# Fitting an antibody to a helical face of bacteriohemerythrin

The binder, an antibody Fv, covers a helical surface of bacteriohemerythrin from Azospirillum, where charged side chains lie among nonpolar ones. All structures and outcomes described here are computed predictions, and none has been checked by experiment.

Target: MPYIIWRSRMSVGIERIDEDHKQMIRCVNDLDTAINQAVYDPRLTAQTLLSLCQYTKSHFDREEMLMRAVEYPDFAVHKHQHDTARAMLQDICESFMQAPEKAVAERIYKFAADWLVQHILIADMKMVPHIVGTATPAPALAPVPSAVS

Starting design: VH: DVQLQESGPSLVKPSQTLSLTCSVTGDSKSDIYWSWIRKFPGNRLEYMGFVDNEDVTYYNPSLKSRISITRDTSKNQYYLDLNSVTTEDTATYYCANDYLLYWGQGTLVTVSA VL: DIVLTQSPATLSVTPGNSVSLSCRASQSVSMLLHWYQQKSHESPRLLIKYAEKRVSGIPSRFSGSGSGTDFTLSINSVETEDFGMYFCQQDYSANATFGGGTKLEIK

Co-folded model of the target and the binder:
């Protein structure tokens, strides 16, 4: 599984939000490392997973507060993405706690890695014109290459 | 357990507003979203939109300004209004919640002159 | 819109045999793909969420697989109660969409 690398093009221009994204990337990379150890350690994996869940919830709350403050026009669509991810992460994390199998952790990693990068590069980047004080949405840009290598 | 029940007219004339009520009973741990879905003749399902626990709404672009979804938390009810209906709006209408885990029985609404 | 294409449209099977139903998305929906059963005169019933997770109370003969664009619902040893319509649904976008359905019928 490839590491996710923070790139400056992922910045949304708000330091607190960028720090959340960097921390979530670290958690996803730590989960990849825990899963790929020669001897699988479900306790280390559980610790990493709990950290990911905690940062994800806090980050989504902060983004939603920001979006409300600037009256972001696509708030309902963006919040739906957050709510869907919250629900899925909670459900799979509960499955892991009941049966802490490597296969369950691999499902969480795959979801988090794929979803997180796409969410930052596509959904969160759409907020940038509204956060930094533009009166109009940013024009559509060519897709940014995935940070996953 | 959660139970949902749709109520409203079964026949509506073209150009009128279709108004349906969903009544919710029981206890849901994940009751964040209240949705309307419809099934057309020929088994095509269409997601119409939602209202959430913070009264944020989303509507299917195909329905645009014709649709309104609202709720009354004191009555455990949520509502669908679909304006300016045509015969193409003839369908079975379902309410659902908890990320479409719990569905009502559905109500057939016919739009006919 | 994310288009979900289900195949085949109709699947005839003798009870006791196993079947697989396909759902293909026009773009990646990650694992946010769900499977529903709808029998005649009933509401849809959620079988599988997040591509692979069977909902509580659904028999173990139902399983799901896939991610991204290609998804499969499998029914091991079909029973007479399993006949009806099957739909896939994505909520990767707020504009959720359903597949056109697969009718599972007795051969």
């Amino acid at each position: 599984m490839p590491y996710i690398i923070w790139r400056s093009r992922m910045s949304v221009g708000i330091e607190r939000i960028d720090e959340d994204h960097k921390q979530m990337i670290r958690c996803v990379n730590d989960l990849d490392t825990a899963i790929n150890q020669a001897v699988y350690d479900p306790r280390l994996t559980a610790q990493t997973l709990l950290s990911l869940c905690q940062y994800t919830k806090s980050h989504f709350d902060r983004e939603e507060m920001l979006m409300r403050a600037v009256e972001y026009p696509d708030f309902a669509v963006h919040k739906h993405q957050h709510d869907t991810a919250r629900a899925m992460l909670q459900d799979i994390c509960e499955s892991f706690m009941q049966a802490p199998e490597k296969a369950v952790a691999e499902r969480i990693y795959k979801f988090a890695a794929d979803w997180l990068v796409q969410h930052i590069l596509i959904a969160d980047m759409k907020m940038v014109p509204h956060i930094v004080g533009t009166a109009t949405p940013a024009p559509a840009l060519a897709p940014v290459p995935s940070a996953v290598s | 357990d959660v139970q949902l029940q749709e109520s409203g007219p079964s026949l509506v004339k073209p150009s009128q507003t279709l108004s349906l009520t969903c009544s919710v009973t029981g206890d849901s741990k994940s009751d964040i979203y209240w949705s309307w879905i419809r099934k057309f003749p020929g088994n095509r399902l269409e997601y119409m939109g939602f209202v959430d626990n913070e009264d944020v709404t989303y509507y299917n672009p195909s329905l645009k300004s014709r649709i309104s979804i609202t709720r009354d938390t004191s009555k455990n009810q949520y509502y669908l209004d679909l304006n300016s209906v045509t015969t193409e709006d003839t369908a079975t209408y379902y309410c659902a919640n908890d990320y479409l885990l719990y569905w009502g029985q559905g109500t057939l609404v016919t739009v006919s002159a | 819109d994310i288009v979900l294409t289900q195949s085949p449209a109709t699947l005839s099977v003798t009870p006791g045999n196993s079947v697989s139903l396909s759902c293909r998305a026009s773009q990646s929906v990650s694992m946010l793909l769900h499977w529903y059963q709808q029998k005649s005169h009933e509401s849809p019933r959620l079988l599988i969420k997040y591509a692979e997770k069977r909902v509580s109370g659904i028999p173990s003969r139902f399983s799901g697989s896939g991610s991204g664009t290609d998804f499969t619902l499998s029914i091991n040893s079909v029973e007479t109660e399993d006949f009806g319509m099957y739909f896939c649904q994505q909520d990767y976008s707020a504009n959720a969409t359903f597949g056109g359905g697969t009718k599972l019928e007795i051969k």

Each chain is numbered sequentially, not by an antibody scheme. Binder residues are marked heavy-chain or light-chain, and unmarked residues are the target's. At the outset, the heavy chain covers R68 and the stretch from F75 to A87, while the light chain extends the footprint over M88, D91, R107 and F111. The starting design is the first lead.

## Step 1. Heavy-chain D52E/Y58V and light-chain Y50F/E52D

This variant is expected to bind far less tightly than the starting design. All four original CDR2 residues touch the target: heavy-chain D52 pairs with K79, heavy-chain Y58 rests on V77, light-chain Y50 lies against M88 and D91, and light-chain E52 pairs with R107. The variant cannot be placed reliably on the target, so its contacts offer no explanation. None of the substitutions is kept.

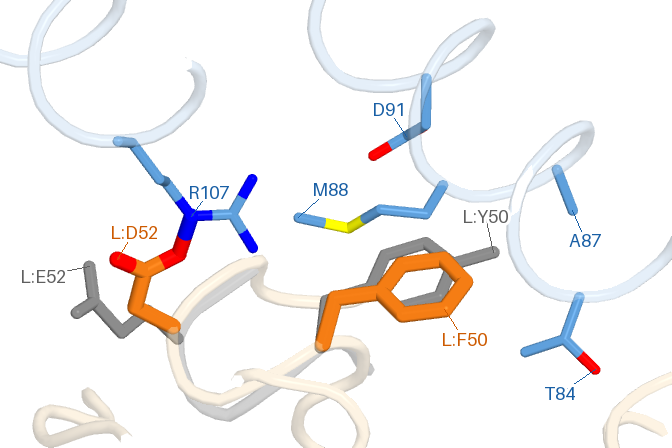
Light-chain Y50F/E52D near target M88, D91 and R107, with old side chains gray, new ones orange and target residues blue. Throughout, dashed lines are the polar contacts of just the one model drawn; the discussion ignores those that don't recur across predictions.

## Step 2. Light-chain E52W

Light-chain E52W is likely to benefit predicted binding. This CDR-L2 position gives up its salt bridge to R107, but the tryptophan still lies against that arginine and also reaches I92. A broad ring covering nonpolar surface apparently outweighs the charge pair. The variant becomes the current lead.

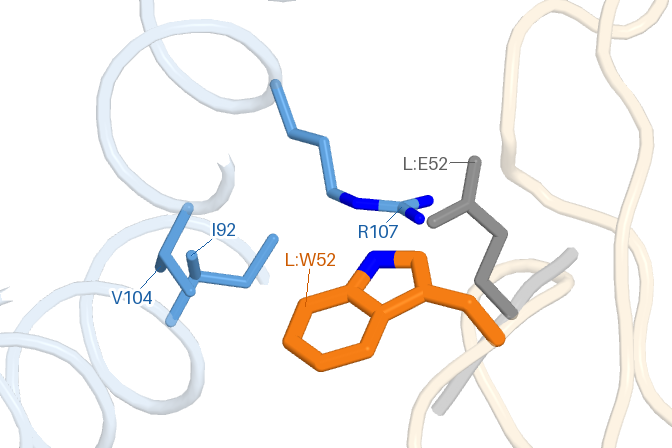
Light-chain E52W with target I92, V104 and R107.

## Step 3. Heavy-chain Y58L/Y99R

Modelled in complex with the target, the heavy-chain Y58L/Y99R variant appears to be a stronger binder. In CDR-H2, leucine keeps the tyrosine's contact with V77 and adds A76, a good match for two small nonpolar side chains. In CDR-H3, arginine hydrogen-bonds to T84, whereas tyrosine touched A87 and bonded to the D83 backbone. Either could account for the gain, and both are carried forward.

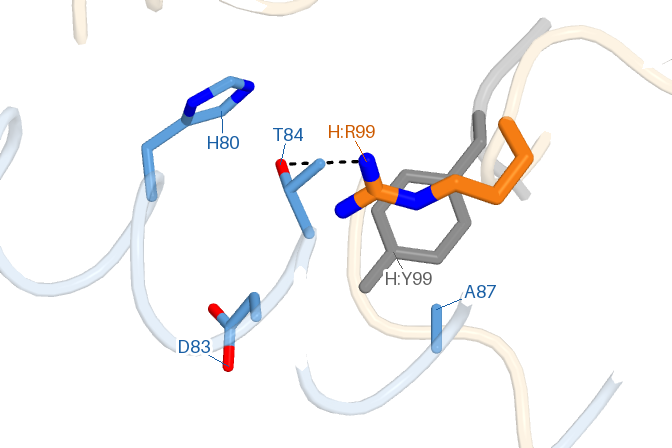
Heavy-chain Y99R with target H80, D83, T84 and A87.

## Step 4. Light-chain M31Q/L32F/K53Q/Y92T

Predicted affinity for this variant goes down. In CDR-L1, light-chain F32 spreads from T84 onto A85, M88, F111 and W115, and light-chain Q31 stays on M88 while bonding to the R107 backbone. However, light-chain Q53 only grazes D91 and S95, both of which the lysine engaged. Light-chain T92 merely brushes Q81, and contacts elsewhere with F75 and T84 lapse. The missing lysine is a plausible but unproven cause, and the lead stands.

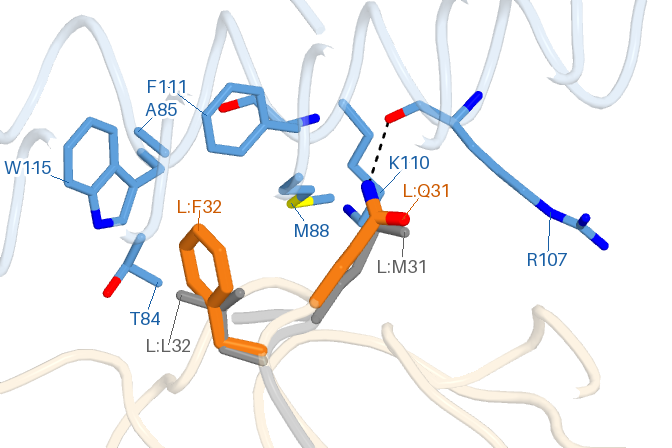
Light-chain M31Q/L32F with target T84, M88, R107, F111 and W115.

## Step 5. Heavy-chain T57S and light-chain K49R

This variant should, by prediction, bind about as well as the current lead. Heavy-chain position 57 loses only a faint contact with A76. The framework substitution, light-chain K49R, breaks a salt bridge to D91, but heavy-chain R99 leaves T84 and forms one instead, which may compensate. Neither substitution is retained.

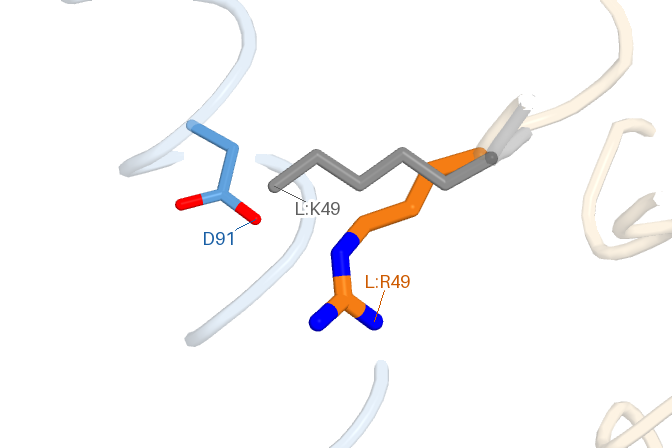
Light-chain K49R with target D91.

## Step 6. Heavy-chain N53M/V56R and light-chain Y50H/A94L

Relative to the current lead, this set is likely to be highly detrimental to modelled binding. Heavy-chain R56 still touches F75 and A76, but puts a charge on nonpolar surface. Heavy-chain M53 finds no lasting partner, and the neighbouring salt bridge to K79 disappears. Light-chain H50 keeps M88 and hydrogen-bonds to D91, while light-chain L94 touches V77 instead of H80. No single culprit stands out, and the set is dropped.

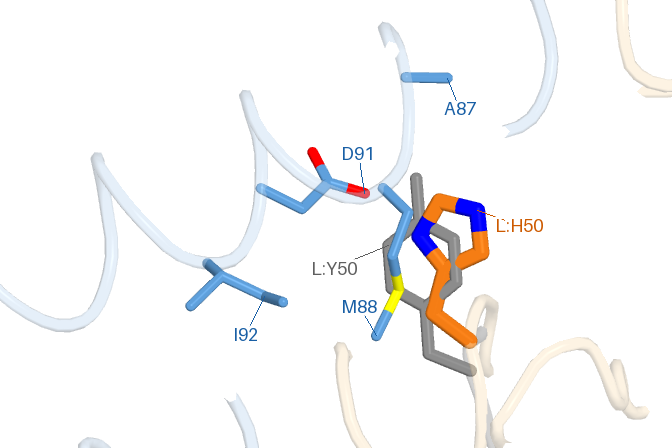
Light-chain Y50H with target A87, M88, D91 and I92.

## Step 7. Heavy-chain I32L/D52Q and light-chain K49R/Y92W

In the modelled complex, this variant seems no different as a binder. Light-chain W92 reaches W115 and Q118, where tyrosine had no stable contact, and heavy-chain L32 settles against D83. Meanwhile, heavy-chain Q52 touches K79 without a salt bridge, and heavy-chain F50 leaves H80. Heavy-chain R99 again takes over D91 from light-chain position 49. Gains and losses may cancel, and the lead is unchanged.

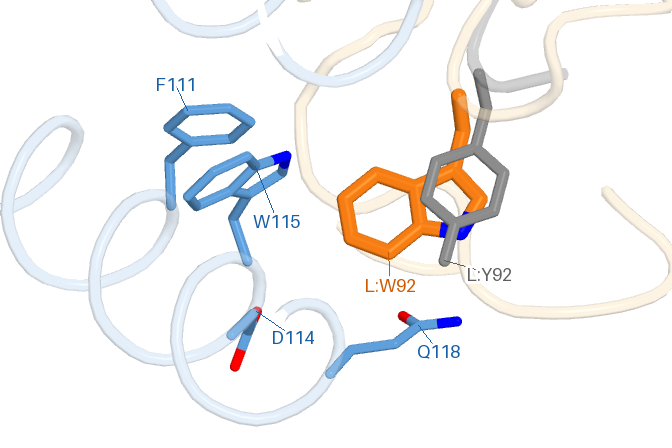
Light-chain Y92W with target F111, D114, W115 and Q118.

## Step 8. Heavy-chain D52E

Predicted affinity for heavy-chain D52E stays about the same. Glutamate preserves the salt bridge to K79, whose flexible side chain presumably accommodates the extra methylene. This substitution alone therefore does not explain step 1. The lead keeps aspartate.

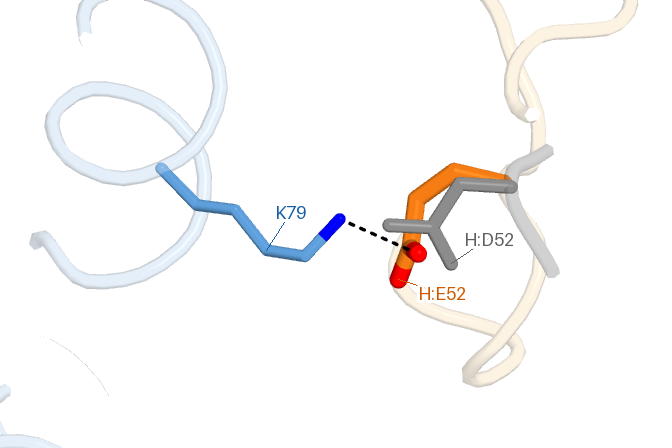
Heavy-chain D52E with target K79.

## Step 9. Heavy-chain R99Q and light-chain M31W

This variant is expected to bind much less tightly than the current lead. Light-chain W31 extends from M88 to R107, K110 and F111. Heavy-chain Q99 hydrogen-bonds to D91 rather than T84, and heavy-chain Y33 loses its bond to D83. The bulky ring may disturb the fit, or the positive charge may be missed between D83 and D91. Both substitutions are discarded.

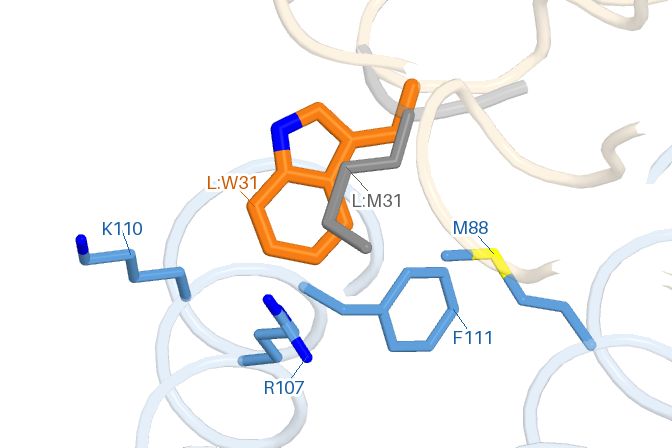
Light-chain M31W with target M88, R107, K110 and F111.

## Step 10. Light-chain D91E

Light-chain D91E is likely neutral for predicted binding. This CDR-L3 aspartate only skims H80 and T84. The longer glutamate rests on T84, but heavy-chain R99 loses its hydrogen bond there, suggesting an even exchange. The substitution is not adopted.

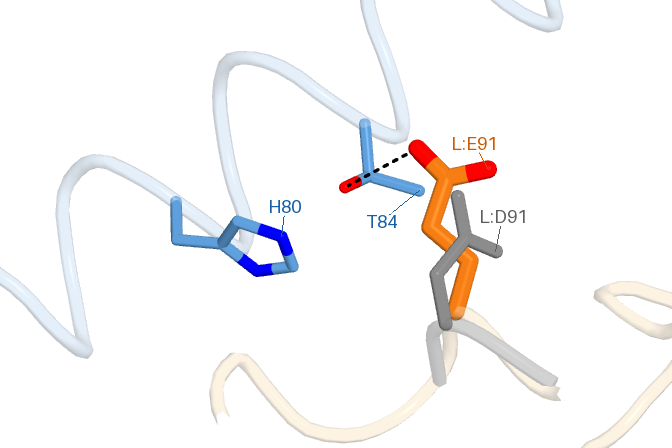
Light-chain D91E with target H80 and T84.

## Step 11. Heavy-chain V56I and light-chain L32F/A51Y/A94P

Modelled with the target, this variant appears to be a stronger binder. Light-chain F32 adds M88 and F111 to the leucine's contact with T84, so its ring covers more nonpolar surface. Light-chain Y51 hydrogen-bonds to R107, which alanine did not reach. Light-chain P94 touches V77 as well as H80, and heavy-chain I56 stays on F75 and A76.

All four enter the lead and share the credit. The phenylalanine also featured in step 4, so its neighbours may decide whether it pays.

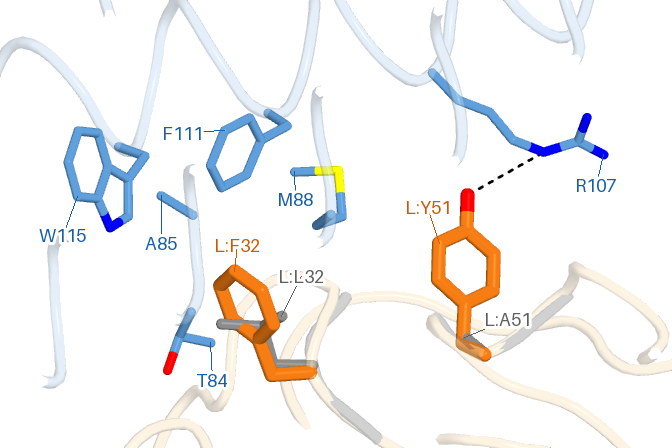
Light-chain L32F/A51Y with target T84, M88, R107 and F111.

## Step 12. Heavy-chain L58R and light-chain D91F

Predicted affinity for this variant falls. Heavy-chain R58 loses A76 and scarcely meets V77, probably because a charged side chain suits this patch less well than leucine. Light-chain F91 gains packing against T84, though its own effect cannot be separated. The lead stands.

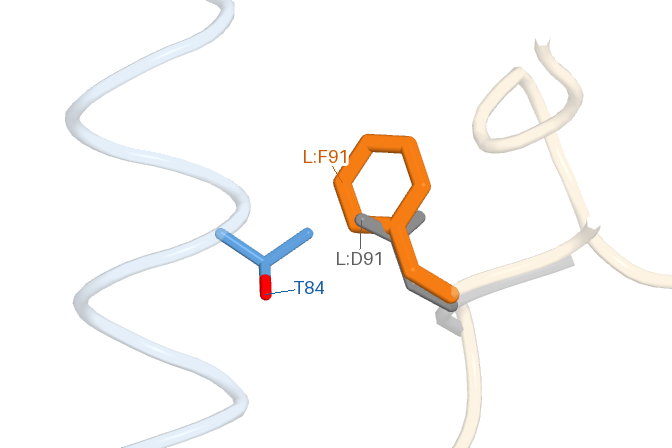
Light-chain D91F with target T84.

## Step 13. Light-chain Y50R/Y51K

By prediction, this variant should bind far less tightly than the current lead. Light-chain R50 gains a salt bridge to D91 but loses I92, and light-chain K51 gives up the hydrogen bond to R107. Light-chain W52 also leaves V104, while light-chain K53 loses I92 and its own bridge to D91. Extra positive charge so near R107 probably unsettles CDR-L2. Both tyrosines stay.

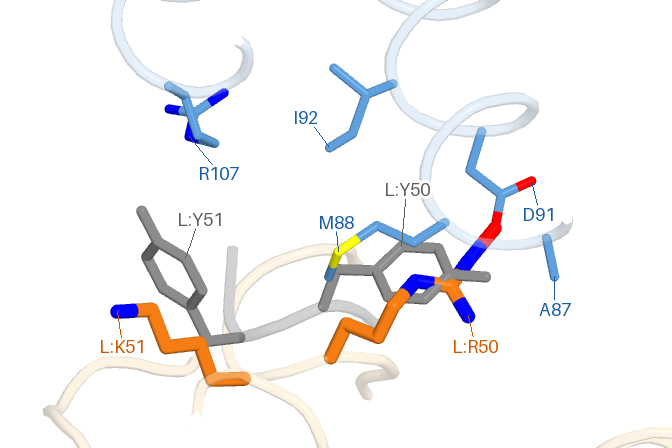
Light-chain Y50R/Y51K with target M88, D91, I92 and R107.

## Step 14. Heavy-chain D52S

Heavy-chain D52S is likely neutral for modelled binding. Serine makes no lasting target contact, so the salt bridge to K79 goes, and heavy-chain L58 slips off A76. Together with the glutamate and glutamine variants, this suggests that the bridge contributes little. The lead is unchanged.

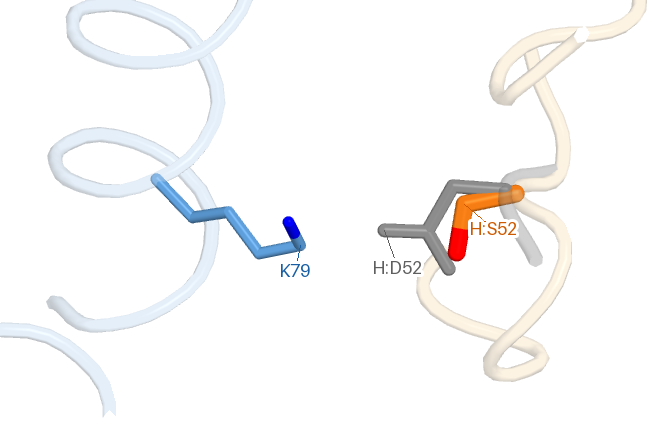
Heavy-chain D52S with target K79.

## The resulting design

The best design is the lead from step 11, carrying heavy-chain V56I/Y58L/Y99R and light-chain L32F/A51Y/E52W/A94P. It is predicted to bind far better than the start, with a confidently modelled interface.

Final design: VH: DVQLQESGPSLVKPSQTLSLTCSVTGDSKSDIYWSWIRKFPGNRLEYMGFVDNEDITLYNPSLKSRISITRDTSKNQYYLDLNSVTTEDTATYYCANDRLLYWGQGTLVTVSA VL: DIVLTQSPATLSVTPGNSVSLSCRASQSVSMFLHWYQQKSHESPRLLIKYYWKRVSGIPSRFSGSGSGTDFTLSINSVETEDFGMYFCQQDYSPNATFGGGTKLEIK

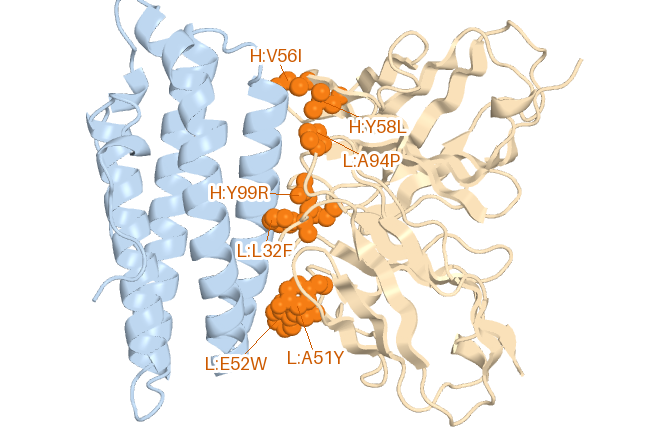
The whole final complex, with the target pale blue, the binder pale orange and side chains that differ from the start as orange spheres.

## What this target wants from a binder

The predictions favor aromatic cover over M88, I92, V104, R107 and F111, supplied by light-chain F32, Y50, Y51 and W52. Of these, only the tryptophan's benefit is isolated. They also favor compact nonpolar residues along F75, A76 and V77: heavy-chain I56 and L58, and light-chain P94.

Between these patches, heavy-chain Y33 and F50 rest on H80, and the tyrosine bonds to D83. Light-chain K49 and K53 pair with target D91, with heavy-chain R99 nearby. Heavy-chain position 52 tolerates several polar side chains, with or without charge.

The predictions disfavor combinations that put arginine at heavy-chain 56 or 58, replace light-chain M31, Y50 or K53, or crowd positive charge into CDR-L2, although each of these was tried only alongside other changes.